Biochemist: The most distinctive residue of this site is an aspartate in an acidic pocket, which in this family is typically where a phosphate is attached. The target is a bacterial response regulator receiver protein, and the binder is a 64-residue minibinder that lays two helices against it.
Target: MRKILIIDDSLYQRRSIRKILSQKPYEIQEATNGREGLEMLKSYQPDCVILDILMPDMDGLAFLATTQKQGETTPIIVLTADIQETTRRECQRLGASAIEYKPLSPLDSEKFLEMVERIIQSKGGAST
Starting design: SNKEKIRHILRSLGEHARDFPMVIIELIQLSDPEEIKERYRELEDAEEKIREDMERLRKEIKKL

Here is the predicted structure of the unmutated complex.
């Protein structure tokens, strides 16, 4: 069973993301801030992280910088309301596997789920 | 910079404020008591996050 870690400080947002992911047999855990997210990245060992940028204290850019410095290879998908181009460029520079934007319409949710599945499979894929 | 920190807080505040109408739309349509309670907790969470962002904003505004 594939494991996903959601890192977002908003209870509503975490439920919204969990609802989208519920269409697949994922095991899901949640962190409410970046520091908790770093702890759970080690303890839960997810196959993929879904990361918000706009969080207090340790924001998502700081999370990405920390995981990159630590050599973390778990794919990190950014899902954020921060539409600034500078944020997008920094996420790319810091090794985000994808950058997607809130809010997700029903059609966007379907495409988001397909993208999550592709990213997980590319990391978990063995040889032919 | 202080100005960029204020902008970051304002973006966070805007995100949390948008959770309110989204939760309210769902809450209006529910009849199951446990779902109503869960959506209400989400509304309370959004209110708390807004208050925290306002407090951070107040501190930065004082530095101007």
């Amino acid at each position: 069973m594939r494991k996903i870690l959601i890192i977002d400080d908003s209870l509503y947002q975490r439920r919204s993301i969990r609802k989208i992911l519920s269409q697949k047999p994922y095991e899901i855990q949640e962190a409410t801030n970046g520091r908790e997210g770093l702890e759970m990245l080690k303890s839960y060992q997810p196959d993929c992280v879904i990361l918000d940028i706009l969080m207090p204290d340790m924001d998502g850019l700081a999370f990405l910088a920390t995981t990159q410095k630590q050599g973390e290879t778990t794919p990190i998908i950014v899902l954020t309301a921060d539409i600034q181009e500078t944020t997008r460029r920094e996420c790319q520079r810091l090794g985000a596997s994808a950058i997607e934007y809130k809010p997700l319409s029903p059609l966007d949710s379907e495409k988001f789920l397909e993208m999550v599945e592709r990213i997980i499979q590319s990391k978990g894929g063995a040889s032919t | 910079s202080n100005k960029e920190k204020i902008r970051h807080i304002l973006r966070s505040l805007g995100e949390h404020a948008r959770d309110f109408p989204m939760v309210i739309i769902e809450l209006i349509q529910l009849s199951d008591p446990e779902e109503i309670k869960e959506r209400y907790r989400e509304l309370e969470d959004a209110e708390e996050k807004i208050r925290e962002d306002m407090e951070r904003l107040r501190k930065e505004i004082k530095k101007l």
How far can we trust what follows?

Structural biologist: Treat it as modelling. The structures and the binding outcomes alike come from a structure prediction model, and nothing here is measured. The aspartate is D52, with D8 and D9 beside it and K102 close by. Helix 1 of the binder runs past this pocket, and both helices reach the target's L11, Y12 and R15.

Biochemist: Trial 1 is S12Y + E26Q + R39K. On helix 1, S12 grazes the target's L54 and E26 forms a salt bridge with its R15. On helix 2, R39 lies against R15 despite the like charge. What happens?

Structural biologist: The trio ranks worse, so the parent stays. Y12 does cover the target's L54, M55 and P56, but Q26 and K39 only brush its Y12. A likely cost is the charge lost at position 26, though the binder's E38 picks up a salt bridge with R15, and the trial can't separate the three.

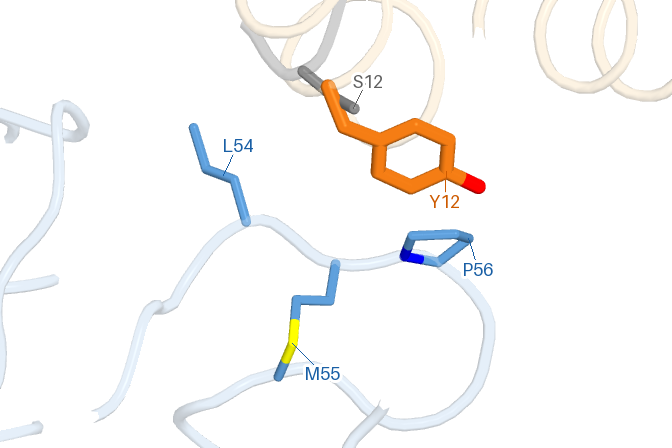
Close-up of S12Y near the target's L54, M55 and P56, with the old side chain gray, the new one orange and the target blue. Each close-up shows one of several predicted models, with close polar atoms joined by dashes; the text follows the consensus of the predictions, so the two can differ.

Biochemist: Trial 2 is S12V + V23I, both on helix 1. S12 still only grazes L54, while V23 packs against the target's Y12.

Structural biologist: This pair is predicted to boost binding and becomes the parent. V12 now sits firmly against L54, and I23 keeps its place on Y12. Valine probably suits the greasy L54 better than a polar serine does, but I23 may contribute too.

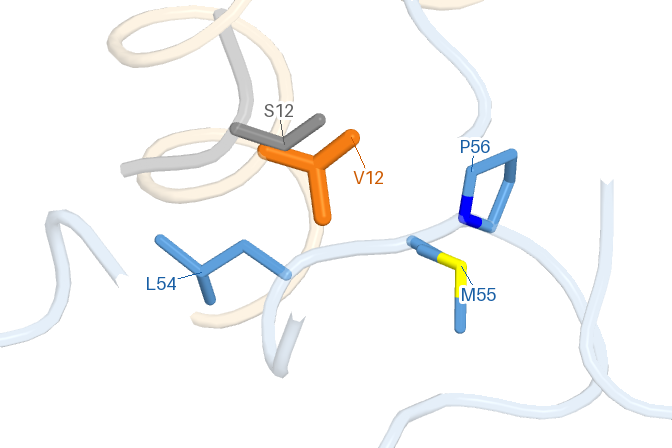
Close-up of S12V beside the target's L54, M55 and P56.

Biochemist: Trial 3 is E42D + D45N on helix 2. E42 packs on the target's L11, Y12 and R15 and pairs with R15's charge. The D45 side chain hydrogen-bonds to the backbone of L11.

Structural biologist: By the score it is far inferior, and the parent is unchanged. D42 keeps the R15 salt bridge but loses L11, and N45 keeps both its contacts. Elsewhere, the binder's E26 swaps R15 for Y12, and K49 loses its hydrogen bond to the backbone of D9. The shorter acid may simply reach less, yet that hardly explains so large a drop.

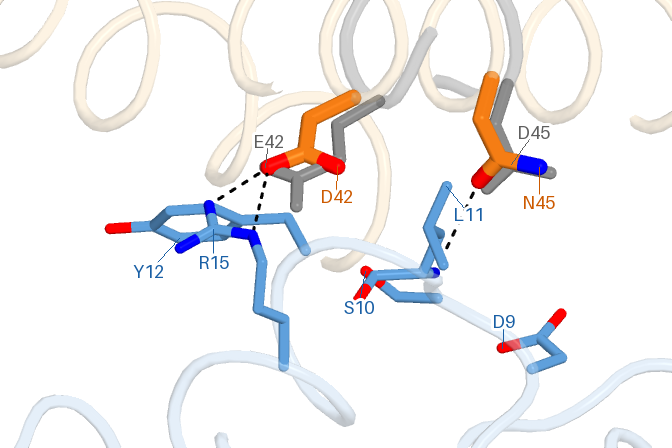
Close-up of E42D and D45N near the target's D9, S10, L11, Y12 and R15.

Biochemist: Trial 4 is D45K + R56E, again on helix 2. D45 holds L11 as before, and R56 rests on the target's P56.

Structural biologist: The prediction puts it far behind, so it is not carried forward. Neither new residue keeps a steady contact, and E42 slips off Y12, although the binder's K49 gains a salt bridge with D9. Lysine reverses the charge at position 45, which plausibly ends the hold on L11.

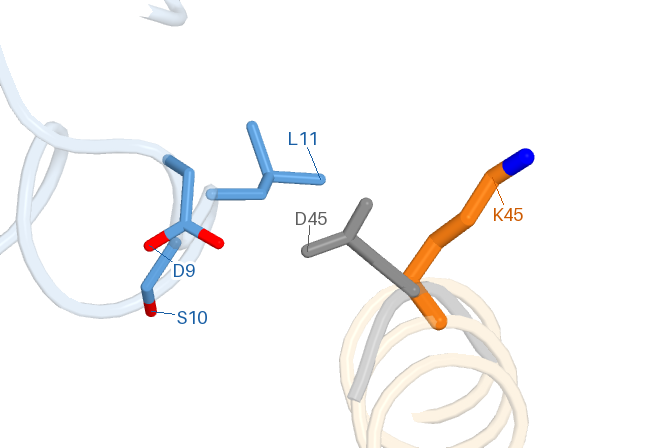
Close-up of D45K near the target's D9, S10 and L11.

Biochemist: Trial 5 is H8Y + R39W + D45V. H8, near the start of helix 1, packs on the target's D59. R39 leans on R15, and D45 bonds to L11.

Structural biologist: It is predicted to be severely damaging, and the parent stands. The model settles on no reliable placement for this variant, so there are no new contacts to read and no cause to assign.

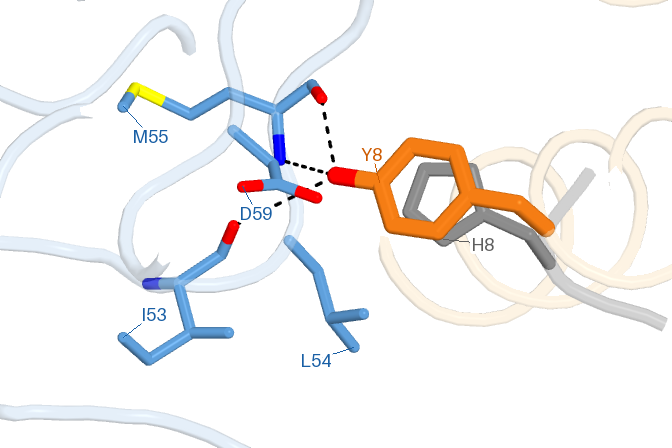
Close-up of H8Y near the target's I53, L54, M55 and D59.

Biochemist: Trial 6 is I23L + R39N + R41Y + E42L. I23 packs on Y12, R39 on R15, and R41 grazes L11. E42 covers L11, Y12 and R15 and forms the salt bridge.

Structural biologist: It ranks far worse, leaving the parent in place. L23 stays on Y12, N39 hydrogen-bonds to R15, and Y41 packs on L11. L42 still touches L11 and R15 but has no charge to offer the arginine, which is a plausible loss among four changes.

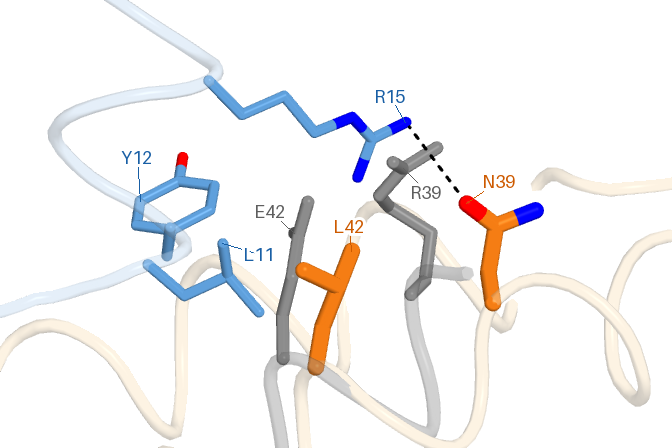
Close-up of E42L and R39N near the target's L11, Y12 and R15.

Biochemist: Trial 7 is V12A + E15M + R39K. V12 packs on L54 and R39 on R15. E15, in the middle of helix 1, packs on L54 and A81 and pairs with K102, but sits uneasily close to the acids D9 and D52.

Structural biologist: Binding is predicted to diminish sharply, so the parent holds. A12 touches nothing steadily, M15 keeps L54 and A81 without the salt bridge, and K39 merely brushes Y12. Alanine is probably too small to fill valine's place, though the other two changes may share the blame.

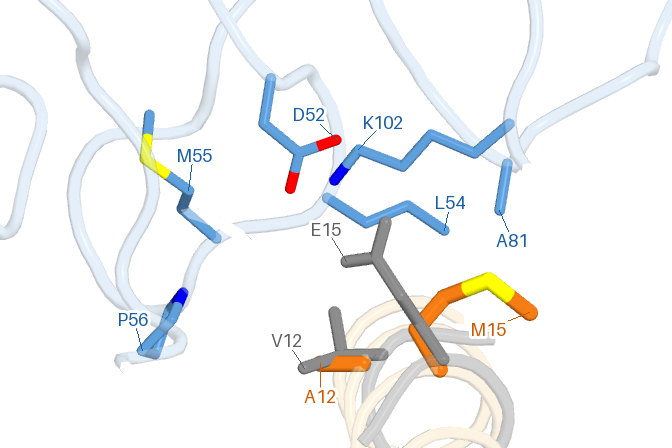
Close-up of E15M and V12A near the target's D52, L54, M55, P56, A81 and K102.

Biochemist: Trial 8 is R18W + I23M + E26L + D45W. R18 grazes the target's A81, I23 sits on Y12, E26 pairs with R15, and D45 holds L11.

Structural biologist: It comes out far behind in the prediction, and the parent remains. Once more the model gives no dependable placement, so the contacts can't say which of the four does the harm.

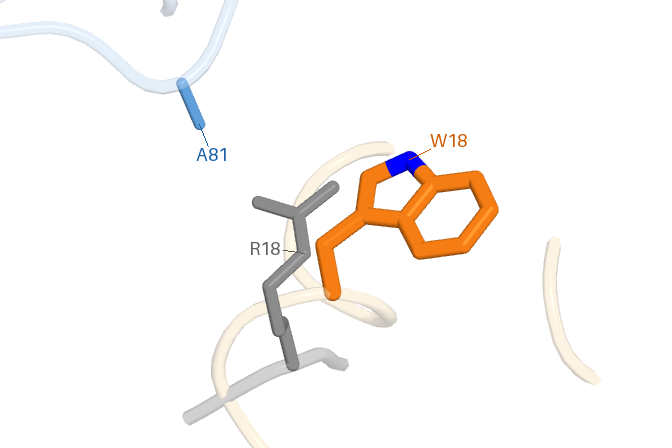
Close-up of R18W by the target's A81, with the variant laid onto the earlier design's pose.

Biochemist: Trial 9 is E15K + Q29N + E38M. E15 has the mixed surroundings we just described. Q29, in the loop, and E38, on helix 2, make no steady contact.

Structural biologist: This one is superior by the score and becomes the parent. K15 forms salt bridges with D8, D9 and D52, and its side chain also hydrogen-bonds to the backbone of L54. N29 touches nothing and M38 just grazes R15. A positive charge among three acids is the likeliest gain, even at the cost of the K102 pairing.

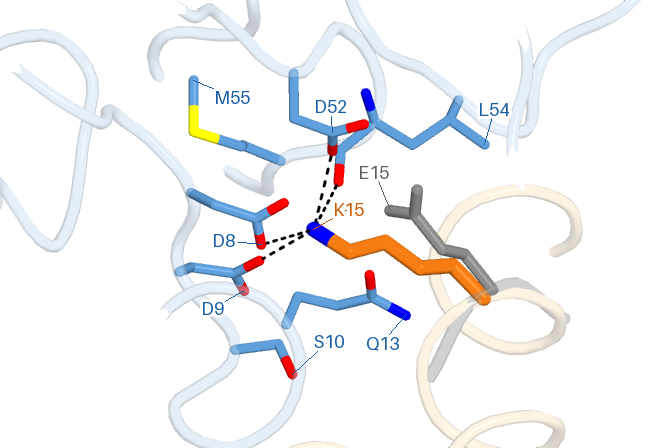
Close-up of E15K near the target's D8, D9, S10, Q13, D52, L54 and M55.

Biochemist: Trial 10 is H16K + D19Y on helix 1. H16 hydrogen-bonds to D9. D19 does so to S10 and Q13, and packs on Y12.

Structural biologist: The pair is predicted to be highly damaging, and the parent stays. Yet K16 gains a salt bridge with D9, while Y19 keeps S10 and packs on S10, Y12 and Q13. The hydrogen bond to Q13 is gone and the binder's K49 no longer packs on D9, but these contacts don't really explain the size of the fall.

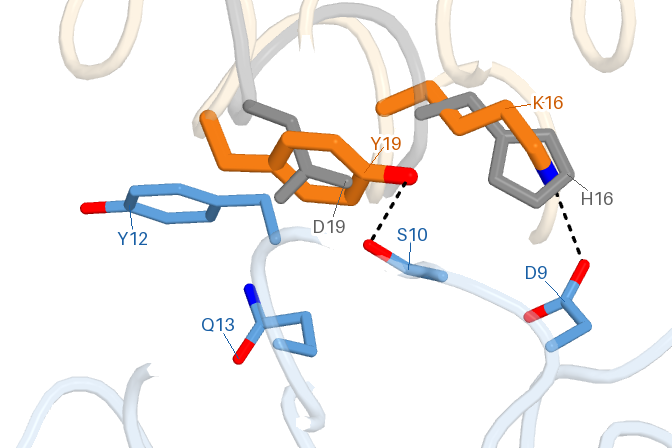
Close-up of D19Y and H16K near the target's D9, S10, Y12 and Q13.

Biochemist: Trial 11 is N2L + P21A + Y40M + R41E. The first three residues make no steady contact, and R41 only grazes L11.

Structural biologist: It is predicted to be advantageous, so all four substitutions carry forward. L2, A21 and M40 still touch nothing, whereas E41 forms a salt bridge with R15 and M38's backbone hydrogen-bonds to it. E26 now packs on Y12 instead of pairing with R15. An acid facing that arginine is a sensible reason, but the silent three could matter through the binder's own fold.

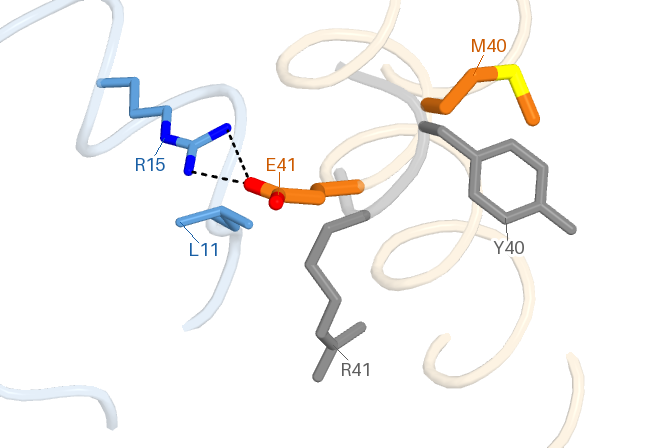
Close-up of R41E and Y40M near the target's L11 and R15.

Biochemist: Trial 12 is V12S + K15E, which restores two starting residues. V12 packs on L54 and M55, and K15 sits among D8, D9 and D52.

Structural biologist: It ranks far worse, and the parent is kept. S12 only grazes L54. E15 regains K102 but again lies near D8 and D52, where like charges probably repel. The pair doesn't show which reversal costs more.

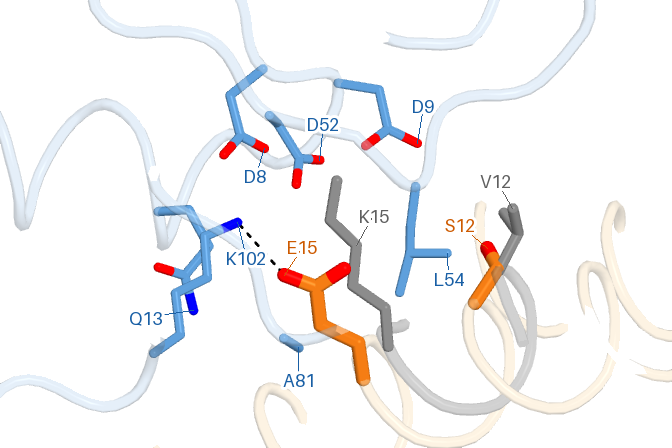
Close-up of K15E and V12S near the target's D8, D9, Q13, D52, L54, A81 and K102.

Biochemist: Trial 13 is K15M + E41R + E42Q. K15 bridges the three acids, while E41 and E42 both pair with R15.

Structural biologist: By the score it is greatly inferior, so the parent stands. M15 barely meets L54 and K102, R41 brushes L11, and Q42 keeps L11 and Y12 but not R15. All three substitutions give up salt bridges, a likely common cause.

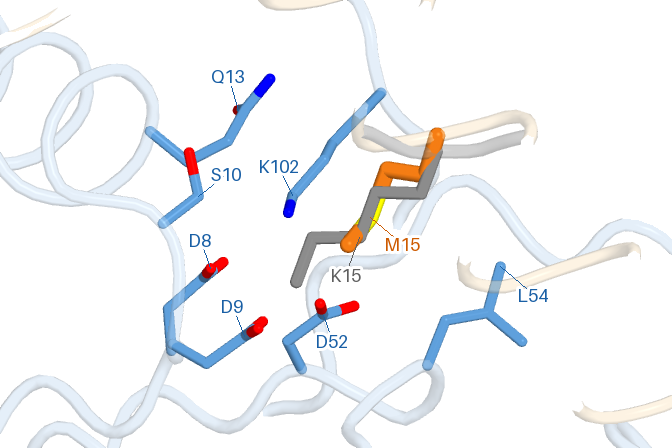
Close-up of K15M near the target's D8, D9, S10, Q13, D52, L54 and K102.

Biochemist: Trial 14 is D19S + M38Q + D45Y. D19 bonds to S10 and Q13, M38 packs on R15, and D45 holds L11.

Structural biologist: A large loss of binding is predicted, and nothing is carried forward. S19 keeps S10 but loses Q13, and Q38 has no steady contact. Y45 packs on L11 and bonds to the backbone of D9 instead. Serine's smaller, uncharged side chain may be part of the problem.

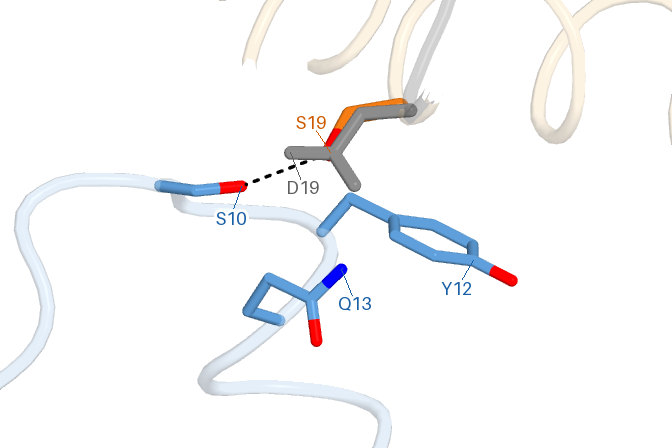
Close-up of D19S near the target's S10, Y12 and Q13.

Biochemist: Trial 15 is E41W + K49A + R56M, all on helix 2. E41 pairs with R15, K49's side chain bonds to the backbone of D9, and R56 packs on P56.

Structural biologist: It comes out behind, though not by the widest margins, and the parent stays. W41 just brushes L11, while A49 and M56 reach nothing steadily. Tryptophan can't replace the acid's charge, and alanine is too short to stand in for lysine, so either may contribute.

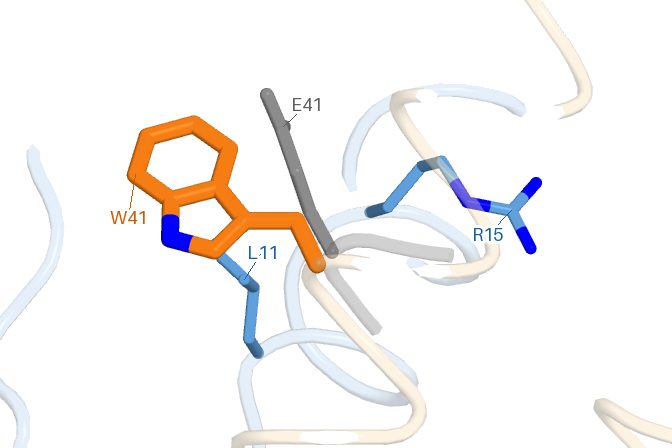
Close-up of E41W near the target's L11 and R15.

Biochemist: Trial 16 is I23M + E42D + D45S. I23 packs on Y12, E42 on L11, Y12 and R15, and D45 on L11.

Structural biologist: The trio is predicted to be very damaging, so the parent is unchanged. M23 stays on Y12, and D42 keeps L11 and the R15 salt bridge but loses Y12. S45 has no steady contact, plausibly because it is small and uncharged.

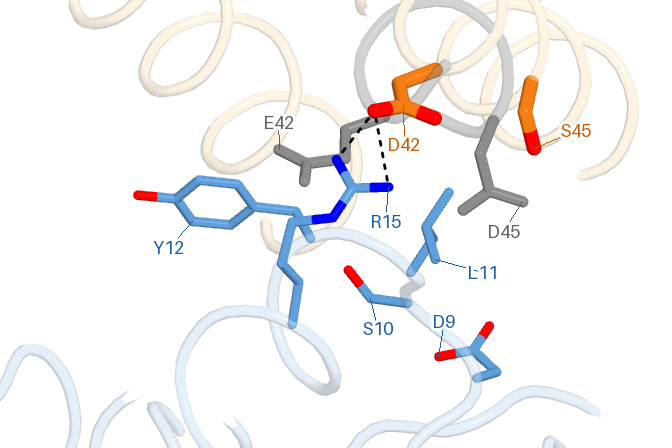
Close-up of E42D and D45S near the target's D9, S10, L11, Y12 and R15.

Biochemist: Trial 17 is K15N + M38Q + R56L. K15 bridges the acids, M38 packs on R15, and R56 rests on P56.

Structural biologist: It ranks worse, and the parent remains. N15 still packs on L54 and bonds to its backbone, and Q38 stays on R15, but L56 loses P56. Neutral asparagine can't form lysine's salt bridges, which probably accounts for some of the loss.

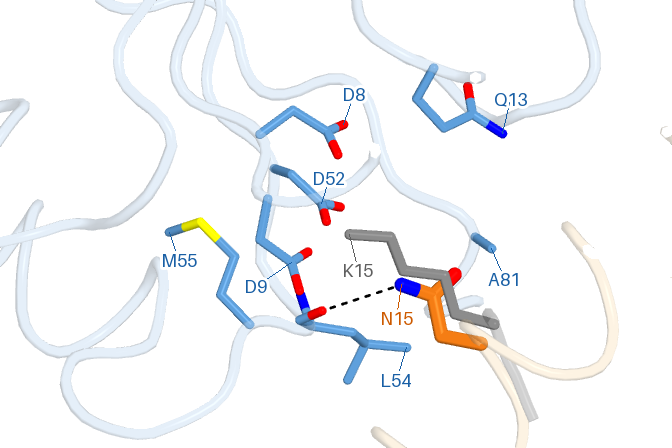
Close-up of K15N near the target's D8, D9, Q13, D52, L54, M55 and A81.

Biochemist: Trial 18 is I23L + E41P + D45E + K49M. I23 packs on Y12, E41 pairs with R15, D45 bonds to L11, and K49 bonds to D9.

Structural biologist: It is far inferior by the score and is not adopted. L23 only grazes Y12 and R15, and P41 touches nothing steadily. E45 and M49 still pack on their neighbors but lose their hydrogen bonds. Proline is also a poor fit within a helix, a likely but unisolated cause.

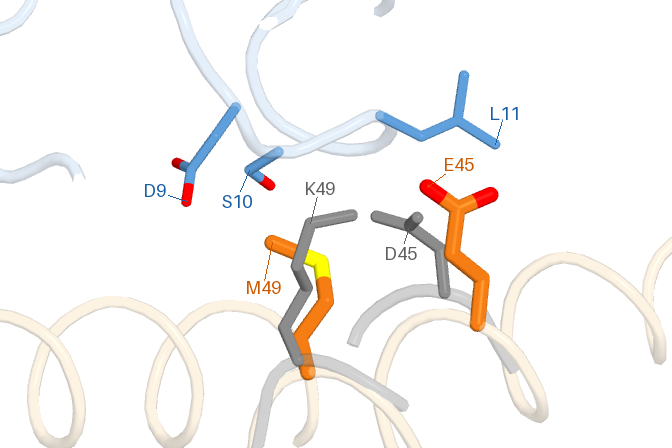
Close-up of D45E and K49M near the target's D9, S10 and L11.

Biochemist: Which design stands at the end?

Structural biologist: The parent set in trial 11 is the overall best, and it ranks far better than the starting design.
Final design: SLKEKIRHILRVLGKHARDFAMIIIELINLSDPEEIKMRMEELEDAEEKIREDMERLRKEIKKL

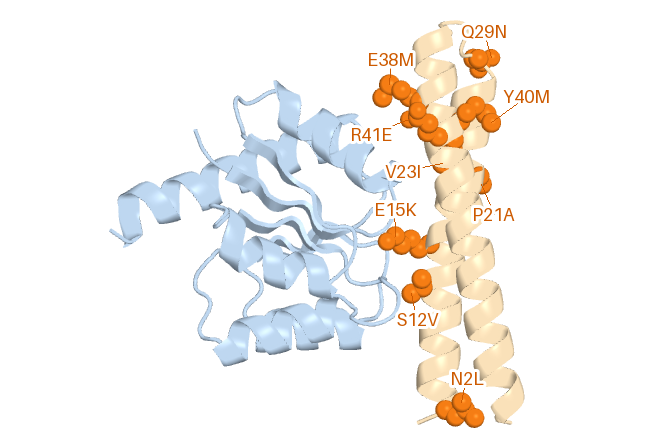
The whole final complex, with the target pale blue, the binder pale orange and the side chains that differ from the start as orange spheres.

Biochemist: So what does this target want from a binder?

Structural biologist: The predictions favor a positive charge at the acidic pocket. K15 faces D8, D9 and D52, and glutamate, methionine and asparagine there all appear in losing trials. Next to it, position 12 favors valine against L54. Serine and alanine seem to offer too little, and tyrosine's added contact brings no gain.

Biochemist: And around L11, Y12 and R15?

Structural biologist: Acids on helix 2. E41 and E42 pair with R15, and every replacement tried at 42, even aspartate, sits in a far worse design. D45 is the position to leave alone: asparagine, lysine, valine, tryptophan, tyrosine, serine and glutamate all coincide with large losses. On helix 1, D19 is best kept for S10 and Q13, and I23 for Y12. K49 looks worth keeping for D9, as does R56 for P56.

Biochemist: How firm is that?

Structural biologist: Every trial combines substitutions, so these are patterns, not isolated effects. What to avoid is clearer: acids beside the pocket, lost charge opposite R15, and faith in new contacts alone, since several losing variants gain them.